User: How does a binder grip a surface where arginines, which call for polar partners, sit among aromatic rings, which call for nonpolar cover? The site is on a TNase-like domain-containing protein from Synechococcales.

Target: MTVWLALALAPLLAQANAATVLSVGDGDSLRLRRGDTQLKVRLACIDAPELRQRPEGERARQALQALLPVGSGVAVRRLATDRYGREVVELSHRGRNVNQALVARGAAFVYWAYIRGCDRQTYGRLETQARLQRLGVWATPGGLLRPWELRARSRR

Starting minibinder: MLPPYTKADREELAYPAFLPRKLDEYFAEHYPGRKGYEPFDSEEEADDLMAEVKAEFEERLRRAQ

Modelled complex:
Amino acid sequence: MTVWLALALAPLLAQANAATVLSVGDGDSLRLRRGDTQLKVRLACIDAPELRQRPEGERARQALQALLPVGSGVAVRRLATDRYGREVVELSHRGRNVNQALVARGAAFVYWAYIRGCDRQTYGRLETQARLQRLGVWATPGGLLRPWELRARSRR
Amino acid sequence: MLPPYTKADREELAYPAFLPRKLDEYFAEHYPGRKGYEPFDSEEEADDLMAEVKAEFEERLRRAQ
Repeated sequence: MTVWLALALAPLLAQANAATVLSVGDGDSLRLRRGDTQLKVRLACIDAPELRQRPEGERARQALQALLPVGSGVAVRRLATDRYGREVVELSHRGRNVNQALVARGAAFVYWAYIRGCDRQTYGRLETQARLQRLGVWATPGGLLRPWELRARSRR
Repeated sequence: MLPPYTKADREELAYPAFLPRKLDEYFAEHYPGRKGYEPFDSEEEADDLMAEVKAEFEERLRRAQ
């Protein structure tokens, strides 16, 4: 019995979904390179503070940059392509889900209107734990003004 | 002096459970039988729904006093 055949297949499958981080735009948006193509990426199932929500917006961007330095290799799980041409994705780096890591650190909220396709129980537990620890967006009781509420107010 | 629970404490504990449950009810009512990983057509639509759910939560709290 040879365990080596199973190990050889795992790296190949990871490369089929692999991309490289080109830049981080904000706490839930980035650009990736896959081959000769650039992808605009929106992190699925989460919503980070807008950059104009100071200081939390910049802190969320920095948290994503720390998890995914420029040049990092990531595995991409695509859930959809949105009407803006962004790939809506979960990203993994070194076997860890980056979207979930942002929630766990209080760098982003769970975006419950867009939770389909993600592990609801895990995202909910991570958000509850971040909230009880007063991490990041949860440092203020009840949490920061939600980015979706800010966007809705800005439209009118 | 430590009060056991304030109104703010109860609201903080209740809203995170209310939001996903209410969204599930909304999807079951308006998109019966829908499966898969198809988000809203736009963030604007999702944002408006999220704001409506919060407004409903706040109204229920007001009526429950």

Reply: It has to balance charge pairing with packing. Every structure and outcome here is computed, not measured in an assay. Each variant is compared with the parent, the best design so far.

User: What's E12->Y/P39->T/D47->H in the binder likely to do to binding?

Reply: Likely diminish it greatly. In the parent, E12 grazes the target, P39 rests on target Y114, and D47 pairs with target R151 and R155. Losing that acid may matter, but the variant has no reliable pose, and no swap can be singled out.

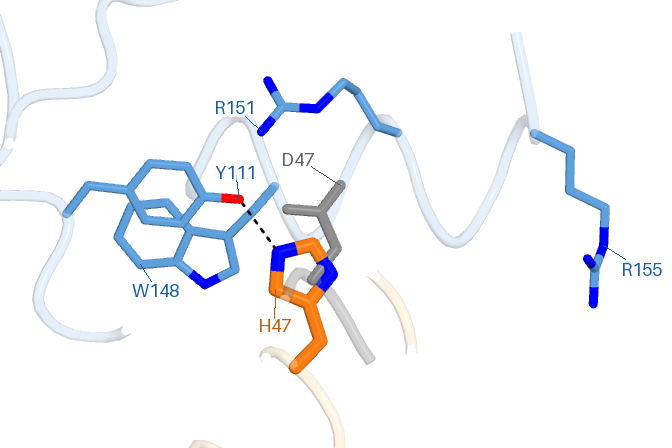
D47->H, with the old side chain gray, the new one orange, and target Y111, W148, R151 and R155 blue. Dashes in these pictures mark polar contacts in a single prediction; some don't hold up in repeat predictions, and the text doesn't count them.

User: Tag the prediction for D41->V/E44->W/A46->Y: better, worse or tie.

Reply: Far worse. Binder D41 only brushes target R83, but E44 forms a salt bridge with it, and A46 sits against target Y114. Lost charge or added bulk could be responsible; the variant's placement is too uncertain to tell.

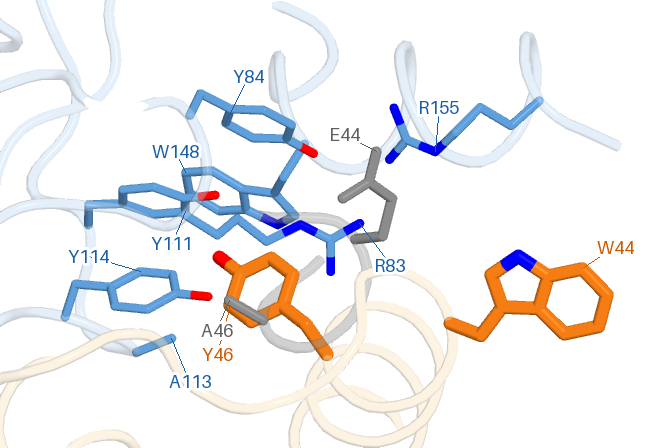
A46->Y and E44->W near target R83, Y84, Y114 and R155.

User: Claim: A46->V and the parent are predicted to bind about equally. True or false?

Reply: False; the variant is predicted to bind worse. No dependable pose emerges, but alanine's contact with target Y114 may leave too little room for branching.

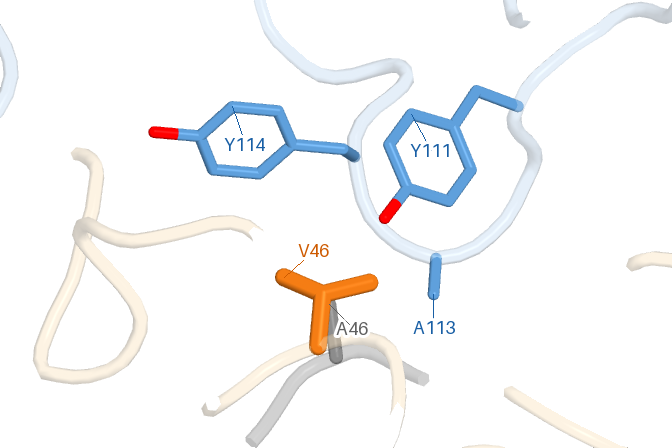
A46->V beside target Y111, A113 and Y114.

User: Rate the expected effect of D47->I: helps, hurts or neutral?

Reply: Hurts. Isoleucine keeps contact with target W148 and reaches A152, but gives up aspartate's hydrogen bond to target Y111 and salt bridges to R151 and R155. Nearby salt bridges also go. Nonpolar packing apparently cannot replace this polar network.

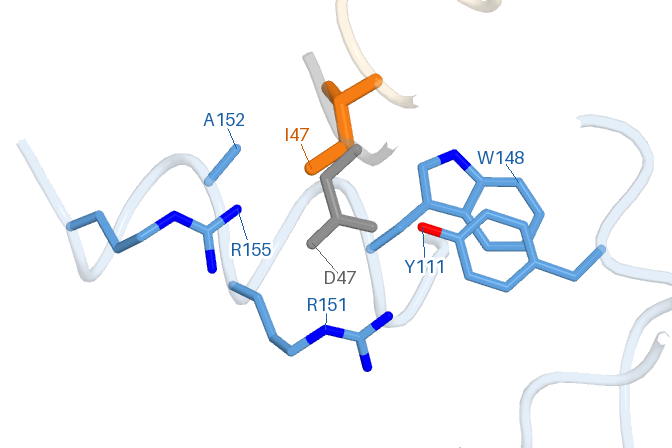
D47->I among target Y111, W148, R151, A152 and R155.

User: What's P16->R likely to do to binding?

Reply: Likely enhance it greatly, making this variant the parent. Proline, in the binder's first helix, lies against target R131. Arginine instead pairs with target E127 and hydrogen-bonds to T128 and the G124 backbone. Its reach and charge seem to suit this patch, and removing proline may steady the helix.

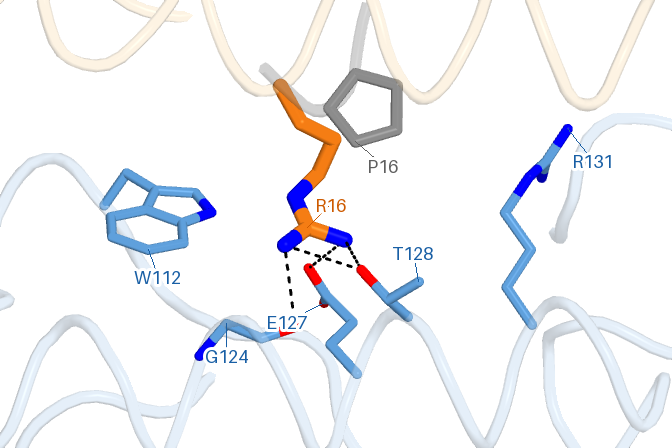
P16->R with target G124, E127, T128 and R131.

User: Better, worse or tie for L2->S?

Reply: A predicted tie, so the parent stays. Leucine, near the binder's N-terminus, touches target Q133, while serine finds no lasting partner. That contact seems dispensable.

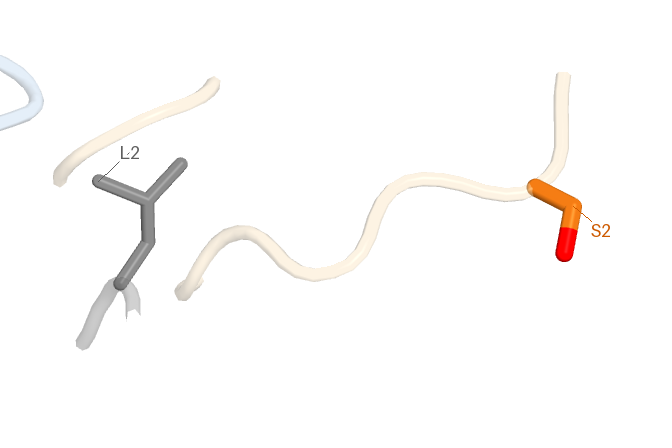
L2->S, with the old binder laid onto the new pose.

User: E12->Y should bind about as well as the parent. True or false?

Reply: False; it is predicted to bind better and becomes the parent. Glutamate touches target R131 and pairs with R146. Tyrosine trades that salt bridge for a hydrogen bond to target E127 and packing against T128, R131 and W138. The broader coverage probably pays. This swap also appears in the losing E12->Y/P39->T/D47->H variant, so a combination can hide a useful change.

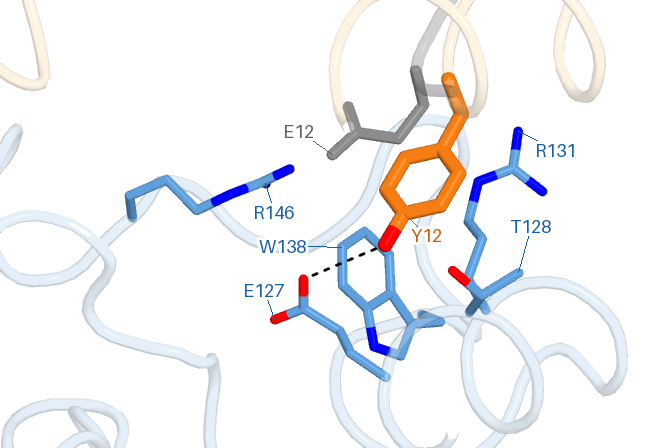
E12->Y among target E127, T128, R131, W138 and R146.

User: Rate P20->Q: helps, hurts or neutral?

Reply: Neutral in the prediction, so the parent stays. Both side chains lean on target W112 from the first helix, which may explain the tie.

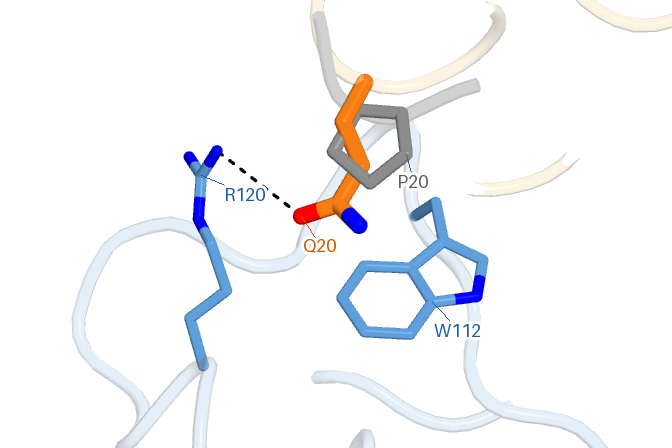
P20->Q near target W112 and R120.

User: How is Y12->Q likely to affect binding?

Reply: Likely weaken it. Glutamine still meets target R131, but loses tyrosine's contacts with target E127, T128 and W138. A flexible amide seems a poor substitute for a broad ring.

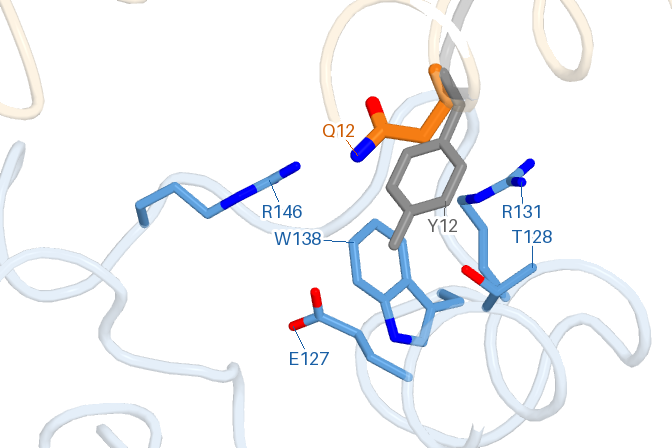
Y12->Q with target E127, T128, R131 and W138.

User: Tag the prediction for L13->A/R16->K/L19->D: better, worse or tie.

Reply: Far worse. In the parent, L13 skims target T128, while R16 and L19 both touch target W112. Placing an acid against that ring could be costly, but without a trustworthy pose or separate swaps, the cause stays open.

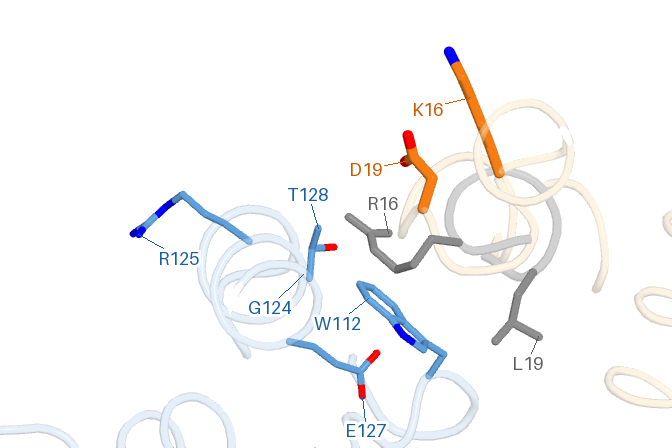
R16->K and L19->D near target W112, G124 and E127, with the variant laid onto the parent's pose.

User: Claim: R16->W and the parent should bind about equally. True or false?

Reply: False; weaker binding is predicted. This parent's arginine lies against target W112 and G124, while tryptophan meets target V110, W112 and E127. Packing alone doesn't explain the drop, though a flexible cation may be preferable near acidic target E127.

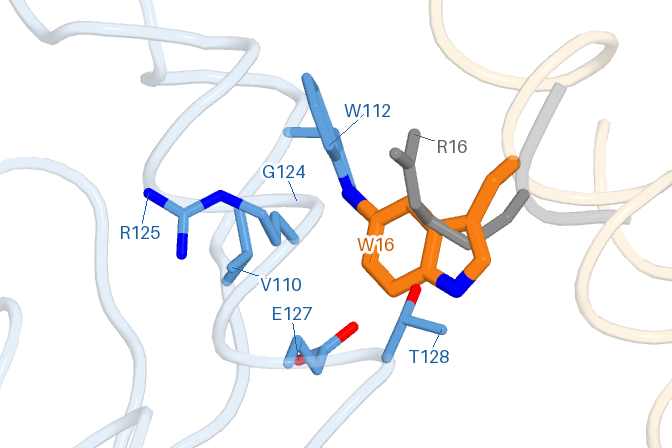
R16->W among target V110, W112, G124 and E127.

User: Is Y5->M expected to help, hurt or be neutral?

Reply: Neutral, and the parent stays. Tyrosine in the binder's opening loop covers target L132, whereas methionine makes no persistent contact. The ring appears to contribute little.

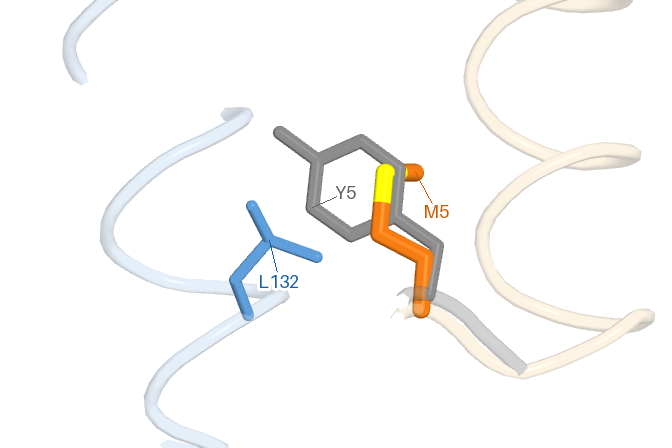
Y5->M beside target L132.

User: What's Y5->M/P20->Q/M50->V likely to do to binding?

Reply: Likely enhance it, and all three swaps carry forward. Binder positions 5 and 20 still touch target L132 and W112, respectively. In the second helix, M50 spans target Y111, W112, A113 and W148, while valine keeps only W148. Meanwhile, the binder's N-terminus gains packing against target Q129, L132 and Q133. The first two swaps tie individually, but M50->V is never tried alone, so the gain could come from valine or from the combination.

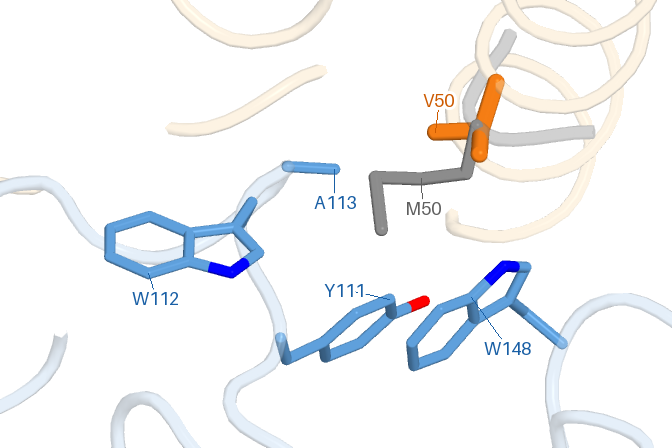
M50->V with target Y111, W112, A113 and W148.

User: Better, worse or tie for Y12->W?

Reply: A predicted tie, so tyrosine stays. Tryptophan keeps the packing against target E127, R131 and W138 and adds T128, but lacks the hydrogen bond to E127. Either ring seems to serve.

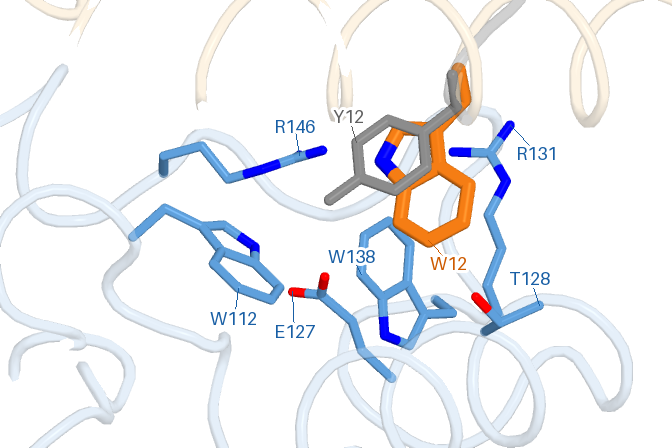
Y12->W among target E127, T128, R131 and W138.

User: P39->I should roughly match the parent. True or false?

Reply: True, predicted binding is about equal, and proline stays. This loop position exchanges contact with target Y114 for target R116, apparently an even trade.

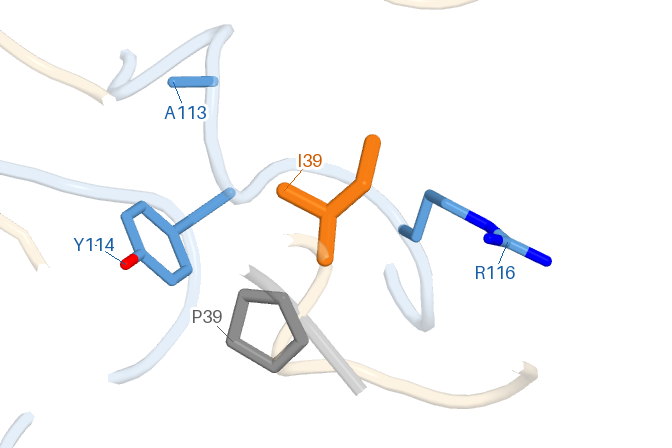
P39->I near target A113, Y114 and R116.

User: Rate the expected effect of R34->K: helps, hurts or neutral?

Reply: Neutral, leaving the parent unchanged. This loop arginine only grazes target R116, and lysine holds no stable contact, so there is probably little to lose.

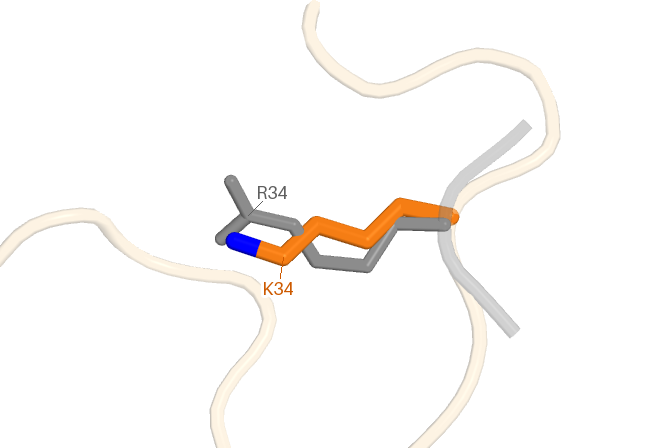
R34->K in the binder, with no target residue close enough to draw.

User: What's D48->A likely to do to binding?

Reply: Likely nothing, so aspartate stays. Alanine drops the salt bridge to target R155, but binder D47 switches from target R151 to R155, perhaps compensating.

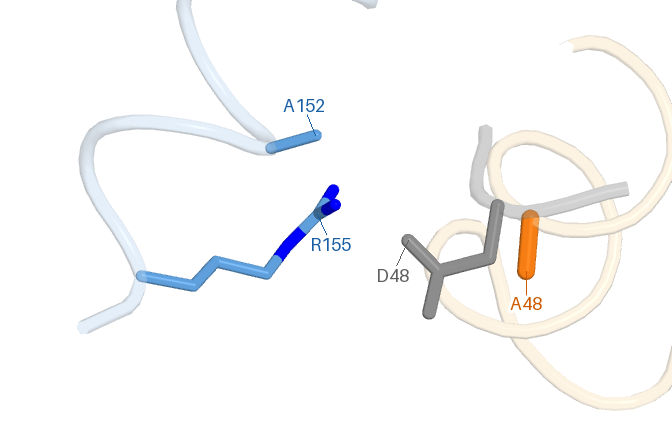
D48->A beside target A152 and R155.

User: Which design ranks best overall?

Reply: The one carrying Y5->M/E12->Y/P16->R/P20->Q/M50->V. It is predicted to bind far better than the start, with a confidently modelled interface.

Its sequence: MLPPMTKADREYLAYRAFLQRKLDEYFAEHYPGRKGYEPFDSEEEADDLVAEVKAEFEERLRRAQ

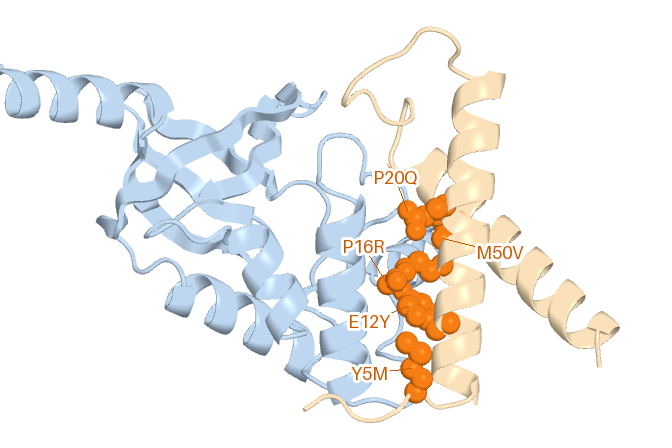
The whole final complex, with the target pale blue, the binder pale orange and side chains that differ from the start as orange spheres.

User: What does this target want from a binder?

Reply: On the first helix, the predictions favor tyrosine or tryptophan at position 12, against target R131 and W138, and arginine at 16, near target E127. Binder Q20 and L23 cover target W112, though proline serves about as well at 20.

On the second helix, they favor a small alanine at 46 against target Y114, and aspartate at 47 for target Y111 and R151. Valine at 50, against target W148, is supported only alongside M5 and Q20. Binder positions 2, 5, 34, 39 and 48 tolerate the single swaps tried.

The predictions argue against glutamine at 12, proline or tryptophan at 16, extra bulk at 46, and replacing the acid at 47 with a nonpolar side chain.